The target is a bacterial molybdopterin synthase sulfur carrier subunit: MRVRVLFFAGLRDLAGKREHEYTLDESSTLLDLHDRIHRDFPAMAGIEKKIRLAVNEEYATLDRPLRDGDTVAMIPPVSGG

The starting antibody Fv, with heavy (H:) and light (L:) chains each numbered sequentially: VH: QVQLVQSGAEVKKPGASVKVSCKASGYTSTHYSMHWVRQAPGQGLEWMGRIIARQGETKYAPRLQDRVTMTRDTSTSTVYMELSSLRSEDTAVYYCARFGFPFDNYWGQGTTVTVSS VL: DVVMTQSPLSLPVTLGQPASISCKSSQSLLNSMGINLLNWFQQRPGQSPRRLIYEASNRDSGVPDRFSGSGSGTDFTLKISRVEAEDVGVYYCMQTLQPPYTFGQGTRLEIK

The two are predicted to dock like this:
């Protein structure tokens, strides 16, 4: 399956790009994607527990199954909110 | 900058259908949800549904689900909303919008649909 | 469906004075992560709506800091600390916890 990752706000700077596409096994979960992202973009390691994840604009936990064409947003913590 | 540009005003008779387009330009992607919201004259806002442009997956408001169809053309960054079996109470301004999560706040200019005999 | 109830429905305000709009939901808008999925929109006369506040209290980019949102669960408030002429319009709360997404009835803010 193909899944697109979006990096928002300061995460763009840490990743060096606005988005990245992954090809994953059809049984992959958000945890599997999360682990690959942090291997490929190690600059985010210091804040990984503070990053919120959304699948198709819905906040999700790491056990969420992924589907072909899913969009996963990585949202940094909101300051001042 | 994202801009959402909708098709022009429509006048329809009861029982007809209308198809409104919404084209995204600027920095855009098919991976965002597009919502449709309508507003009858002098009335509030009603959410009609949304389409996930990349997947084509839809969710519709239950009171409209039998009459509304949302589609997309990813090659042109365009989404469509079609409302069938039109009635006079469907007279409204129809908006496409992106207001998913914190970084989306884009609305089309609106499309006036008038249903009259 | 989650019912959203706004009060007041009409809000005449003296220029430079504060304004406050209440929004109540028929059920909690907290998601499993403790985030309130409540938004505030402004519609100026003759214009498309725009979002002012997301997640109950976060201002969107470009929204003046005289706008603030507060509340949790079922009770939410939008405040304008000092009303300006450009604030005339209709204000809507909207829940995005579960489809169908629903708006409040709207609060018409006018300068008296």
């Amino acid at each position: 399956m193909r899944v697109r990752v979006l990096f928002f706000a300061g995460l763009r700077d840490l990743a060096g790009k606005r988005e990245h596409e992954y090809t994953l096994d059809e049984s992959s979960t958000l945890l599997d994607l999360h682990d690959r992202i942090h291997r490929d973009f190690p600059a985010m390691a210091g804040i990984e527990k503070k990053i919120r994840l959304a699948v198709n604009e819905e906040y999700a936990t790491l056990d969420r199954p992924l589907r072909d064409g899913d969009t996963v947003a990585m949202i940094p913590p909101v300051s001042g909110g | 900058q994202v801009q959402l540009v909708q098709s022009g005003a429509e006048v329809k008779k009861p029982g007809a259908s209308v198809k409104v387009s919404c084209k995204a330009s600027g920095y855009t992607s098919t991976h965002y949800s597009m919502h449709w919201v309508r507003q009858a004259p002098g009335q509030g806002l009603e959410w009609m549904g949304r389409i996930i442009a990349r997947q084509g997956e839809t969710k519709y408001a239950p009171r409209l689900q039998d009459r509304v169809t949302m589609t997309r053309d990813t090659s042109t960054s365009t989404v469509y909303m079609e409302l069938s079996s039109l009635r006079s109470e469907d007279t409204a301004v129809y908006y496409c919008a992106r207001f998913g999560f914190p970084f989306d706040n884009y609305w089309g200019q609106g499309t006036t649909v008038t249903v009259s005999s | 469906d989650v019912v959203m109830t706004q009060s007041p429905l009409s809000l005449p305000v003296t220029l430079g004075q504060p304004a406050s709009i209440s929004c109540k939901s028929s059920q909690s808008l907290l998601n499993s992560m403790g985030i309130n999925l409540l938004n505030w929109f402004q519609q100026r006369p003759g214009q498309s709506p725009r979002r002012l506040i997301y997640e109950a209290s976060n201002r969107d980019s470009g929204v003046p800091d005289r706008f603030s949102g507060s509340g949790s669960g079922t009770d939410f408030t939008l405040k304008i600390s000092r009303v300006e002429a450009e604030d005339v319009g209709v204000y809507y709360c909207m829940q995005t916890l579960q489809p169908p997404y629903t708006f409040g009835q709207g609060t018409r803010l006018e300068i008296k």

Every structure and outcome here is a computed view of the interface, not a laboratory measurement.

The first variant combines H:S33N with L:M33I and is predicted to improve binding. The asparagine keeps serine's hydrogen bonds to target E57, rests against that residue and adds a hydrogen bond to the backbone of target N56. L:I33 stays on target Y59 but gives up methionine's reach to A60 and T61. Either mutation could supply the gain, and this variant becomes the parent.

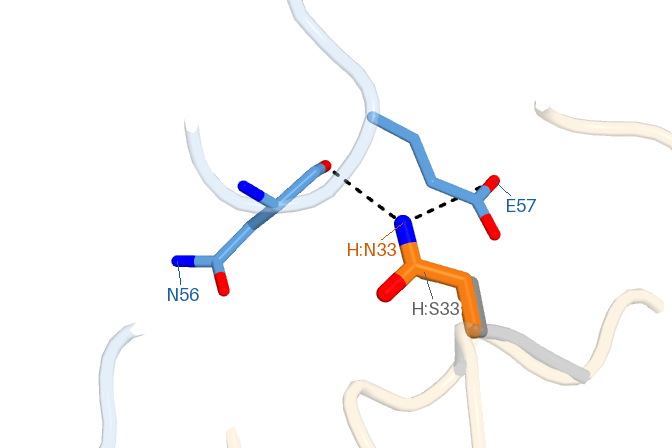
H:S33N beside target N56 and E57, with the old side chain gray, the new one orange and target residues blue. Each close-up shows one of several predicted models, with close polar atoms joined by dashes; the text goes by what most predictions agree on, which may be fewer bonds.

H:F101K with H:P102M is predicted to be harmful, so the parent stands. Lysine still lies against target F8 and E57 but loses phenylalanine's contact with A73, while methionine only grazes target I75, where proline sat snugly. Placing a charge on this largely hydrophobic patch may be part of the cost.

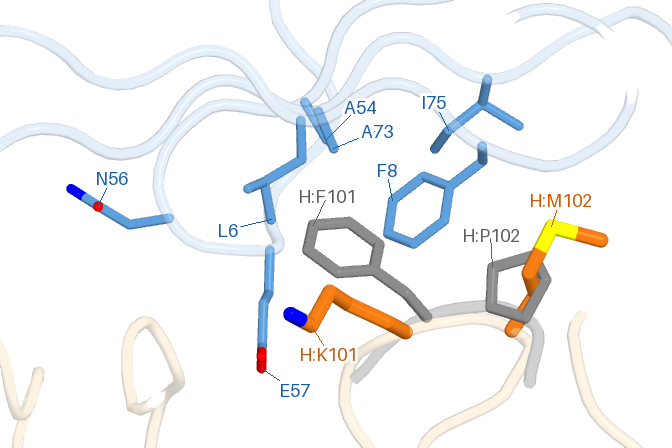
H:F101K and H:P102M near target F8, E57, A73 and I75.

Pairing H:F101E with L:I35D is predicted to impair binding severely. No reliable complex emerges, so the new contacts are unknown. In the parent, H:F101 meets target F8, E57 and A73, and L:I35 leans on target R52 and Y59. Carboxylates are probably costly to bury here, and target E57 may repel the glutamate.

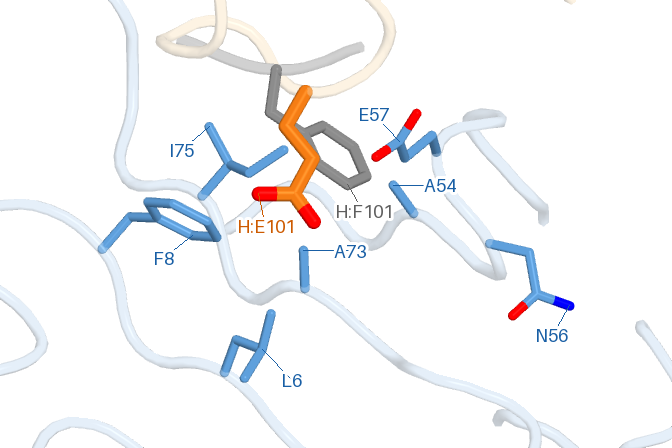
H:F101E with target F8, E57, A73 and I75.

H:I52H and L:L37Y are together predicted to be very harmful. Again the antibody cannot be placed with confidence. The parent's isoleucine sits against target N56 and its leucine brushes target Y59. Rings may fit these sites poorly, but there are no new contacts to confirm it.

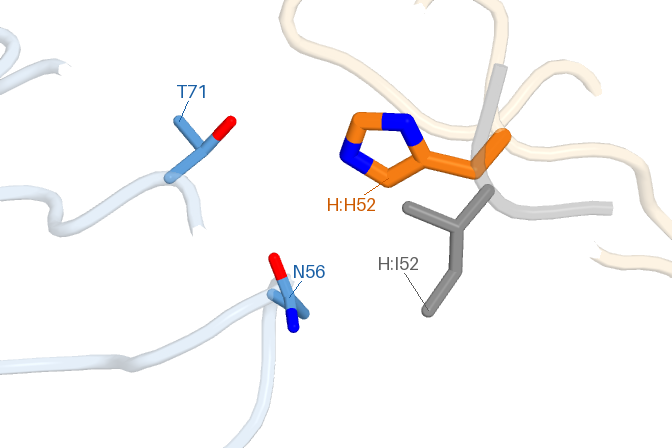
H:I52H with target N56 and T71.

H:T30D, combined with the reversion H:N33S, is predicted to be harmless but no better, and is not kept. Aspartate turns a faint contact with target R4 into a salt bridge. Serine retains hydrogen bonds to target E57 but loses the one to the N56 backbone, and H:R54 loses its bond to the backbone of target D70. These effects may cancel, or each may be small.

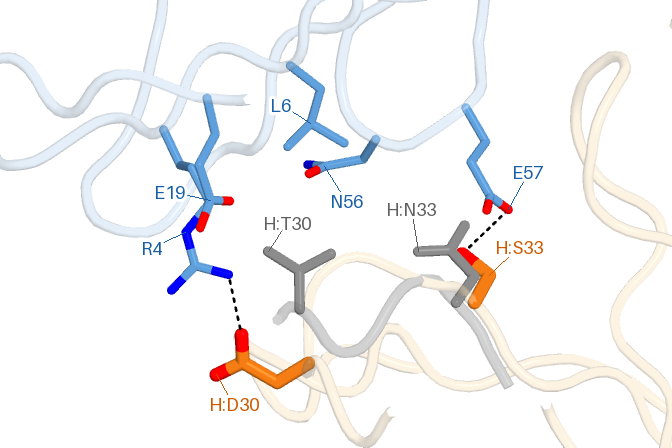
H:T30D and H:N33S near target R4, N56 and E57.

H:T30D with H:T58K leaves predicted binding about the same, and the parent stays. The salt bridge to target R4 forms again, and H:R54 again releases target D70. Neither residue at H:58 engages the target steadily. Since the outcome is similar with serine or asparagine at H:33, asparagine's extra bond may matter little.

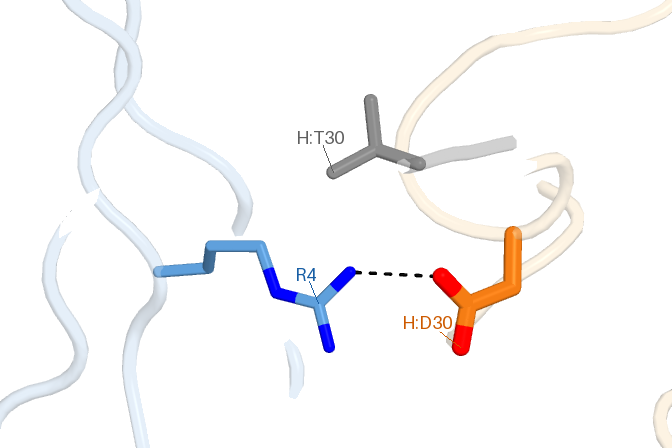
H:T30D beside target R4, with the parent laid onto the new pose.

The combination of H:I52T and H:E57I is predicted to impair binding. The smaller threonine loses isoleucine's hold on target N56, and the salt bridge from H:E57 to target R67 dwindles to a glancing contact. Either loss could explain the decline.

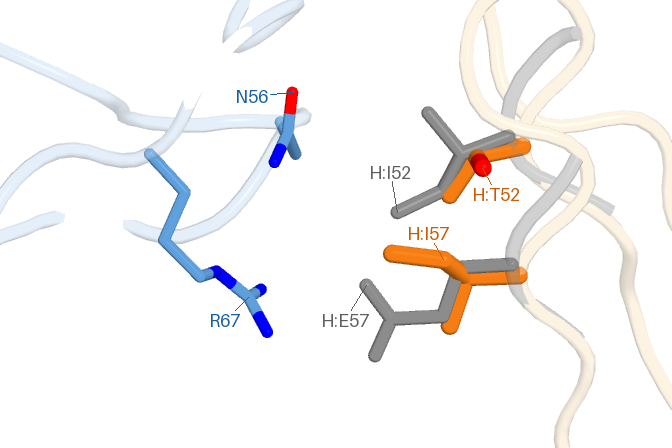
H:I52T and H:E57I with target N56 and R67.

For H:Y27F with H:P102T, the prediction is little change, and neither is carried forward. Contacts from H:27 to target R18 and from H:102 to target I75 fade, while H:F101 gains one with target Y59. The lost contacts appear dispensable, unless that gain compensates for them.

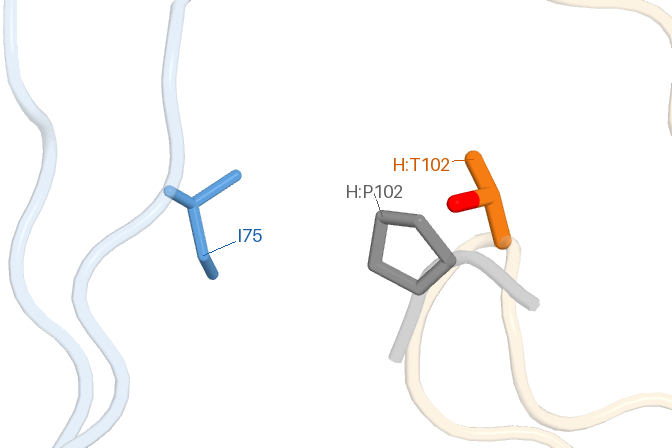
H:P102T beside target I75.

H:Y27W plus L:E55M is predicted to be harmful. Tryptophan loses target R18, as phenylalanine did without evident cost, which points toward the light chain. Methionine still lies against target Y59 but cannot reproduce glutamate's hydrogen bond to it or the salt bridge with target R52. Nonpolar contact alone seems insufficient here.

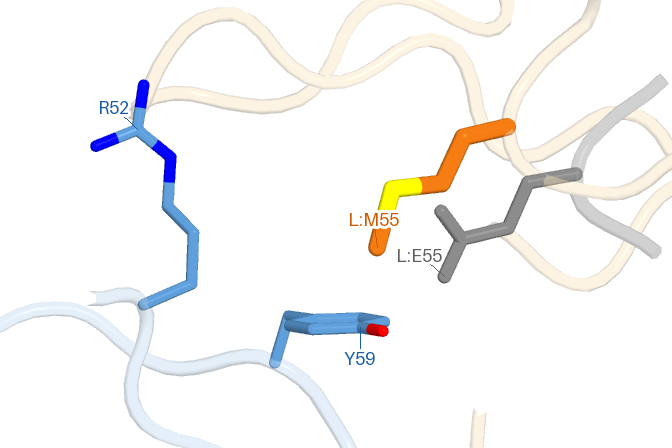
L:E55M with target R52 and Y59.

Together, H:Y27F and H:Q55Y are predicted to impair binding greatly. H:Y27F again loses target R18, but was tolerated earlier, so H:Q55Y is the likelier cause. Glutamine hydrogen-bonds to target N56, D70 and the D68 backbone, whereas tyrosine bonds to D70 and leans on R67. H:I52 also leaves target N56, and H:N33 loses a hydrogen bond to target E57, which now pairs with H:R98. The rigid ring may be displacing the surrounding interface.

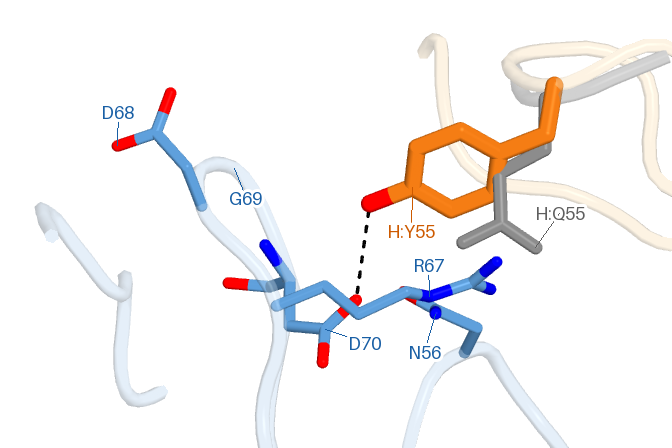
H:Q55Y near target N56, R67, D68 and D70, with the parent laid onto the new pose.

A variant carrying H:N33S and H:E57I is predicted to be harmful. Serine keeps only a side-chain hydrogen bond to target E57, isoleucine forfeits the salt bridge to target R67, and H:R54 loses contacts with target R4 and D70. Because the reversion was tolerated before, suspicion falls mainly on H:E57I.

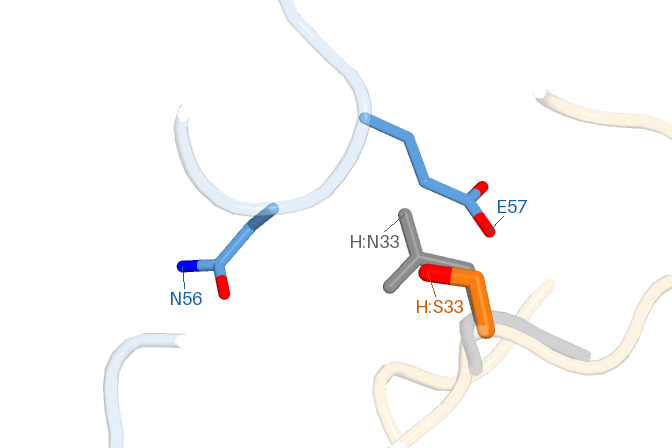
H:N33S beside target N56 and E57.

H:Q55N with H:E57I is predicted to impair binding. The shorter amide exchanges glutamine's hydrogen bonds for a bond to the backbone of target G69, and isoleucine makes no lasting contact. Every variant containing H:E57I fares worse, suggesting that the salt bridge to target R67 matters, although that mutation is never tested alone.

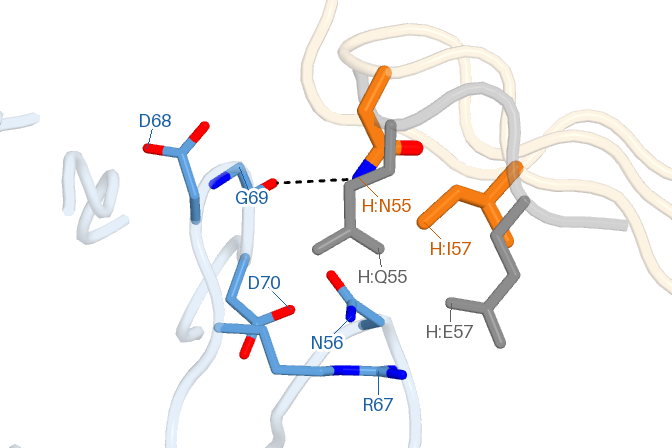
H:Q55N and H:E57I near target N56, R67, G69 and D70.

H:Q55R and L:S32E are predicted to be helpful, and the variant becomes the new parent. Arginine keeps the backbone hydrogen bond to target D68 and the contact with G69, drops the bonds to N56 and D70, and lies along R67 despite their shared positive charge. L:E32 reaches target T61, where serine had no stable partner. Added surface contact may outweigh the repulsion, but the credit cannot be divided. Glutamine's full set of hydrogen bonds is evidently not required.

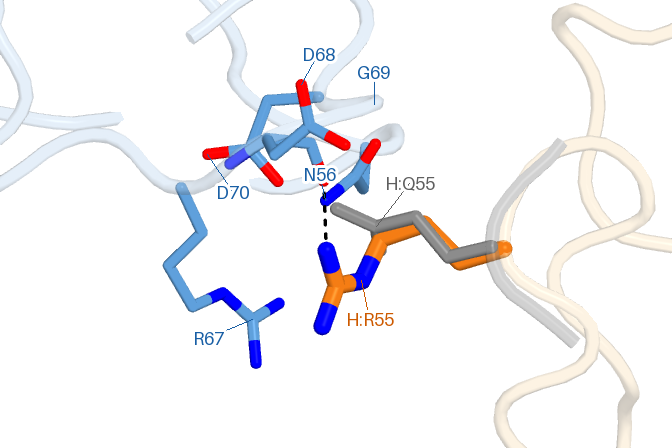
H:Q55R with target N56, R67, D68, G69 and D70.

Adding H:F101V and L:Y101R is predicted to improve binding, and both are kept. In this parent, phenylalanine touches target A54, E57 and I75, whereas valine settles against F8 and E57. L:R101 loses tyrosine's slight contact with target E58 and finds no steady replacement. Elsewhere, H:T30 gains a hydrogen bond to target R4 and H:Y32 meets target F8, while H:H31 leaves target T71. A smaller hydrophobe may let the heavy chain seat better without the charge that lysine or glutamate brought, though L:Y101R could also contribute.

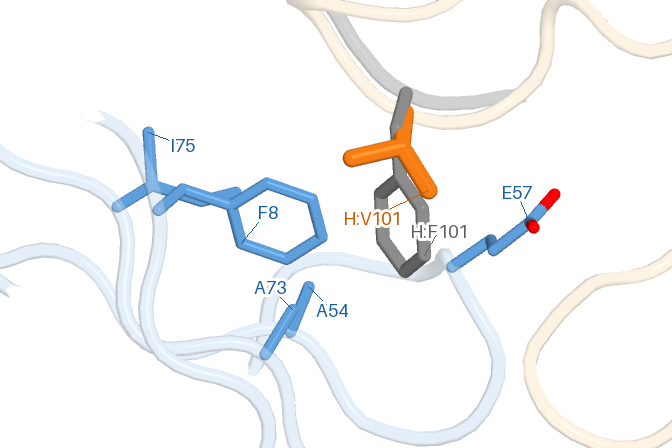
H:F101V among target F8, A54, E57 and I75.

H:H31F with L:I33Q is predicted to be very harmful and is discarded. Histidine hydrogen-bonds to target R4 and E19 and nestles against R4 and L6. Phenylalanine has no polar ring atoms and makes only a backbone hydrogen bond to target T71. Glutamine merely skims target Y59, A60 and T61, replacing isoleucine's firm contact with Y59. The neighboring links from H:T30 to target R4 and from L:E32 to target T61 also suffer, so both sites may share the blame.

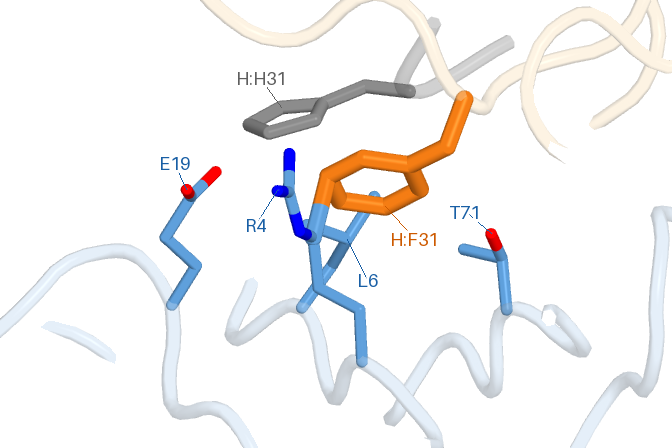
H:H31F with target R4, L6, E19 and T71.

The best design carries H:S33N, H:Q55R, H:F101V, L:S32E, L:M33I and L:Y101R. Its modelled interface is confident, and it is predicted to bind far better than the starting antibody.

Its sequence: VH: QVQLVQSGAEVKKPGASVKVSCKASGYTSTHYNMHWVRQAPGQGLEWMGRIIARRGETKYAPRLQDRVTMTRDTSTSTVYMELSSLRSEDTAVYYCARFGVPFDNYWGQGTTVTVSS VL: DVVMTQSPLSLPVTLGQPASISCKSSQSLLNEIGINLLNWFQQRPGQSPRRLIYEASNRDSGVPDRFSGSGSGTDFTLKISRVEAEDVGVYYCMQTLQPPRTFGQGTRLEIK

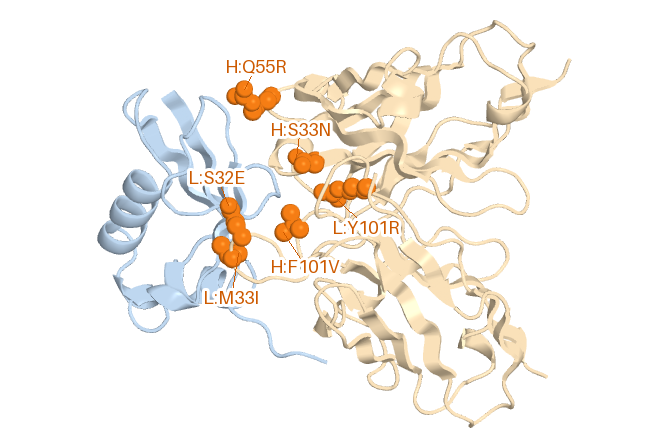
The whole final complex, with the target pale blue, the binder pale orange and side chains that differ from the start as orange spheres.

For this target, the predictions favor hydrophobic contact around F8 and Y59, supported by specific polar partners. Since all mutations come in pairs, the preferences at single positions remain inferences. Acidic side chains are favored at H:57, facing target R67, and at L:55, facing target R52 and Y59. Histidine at H:31 suits target R4 and E19, a small hydrogen-bonding residue at H:33 suits target E57, and a long, flexible arginine or glutamine at H:55 suits the target loop from R67 to D70. Aliphatic residues fit at H:52 against target N56, at H:101 against target F8, and at L:33, L:35 and L:37 around target Y59. The aromatic H:Y32 and H:F103 also cover target F8, though neither is varied.

The predictions disfavor charge at H:101, aspartate at L:35, rings at H:52, H:55 and L:37, and nonpolar replacements for H:H31, H:E57 or L:E55. An added salt bridge from H:30 to target R4 brings no predicted gain, so a new contact is best weighed against what its neighbors lose.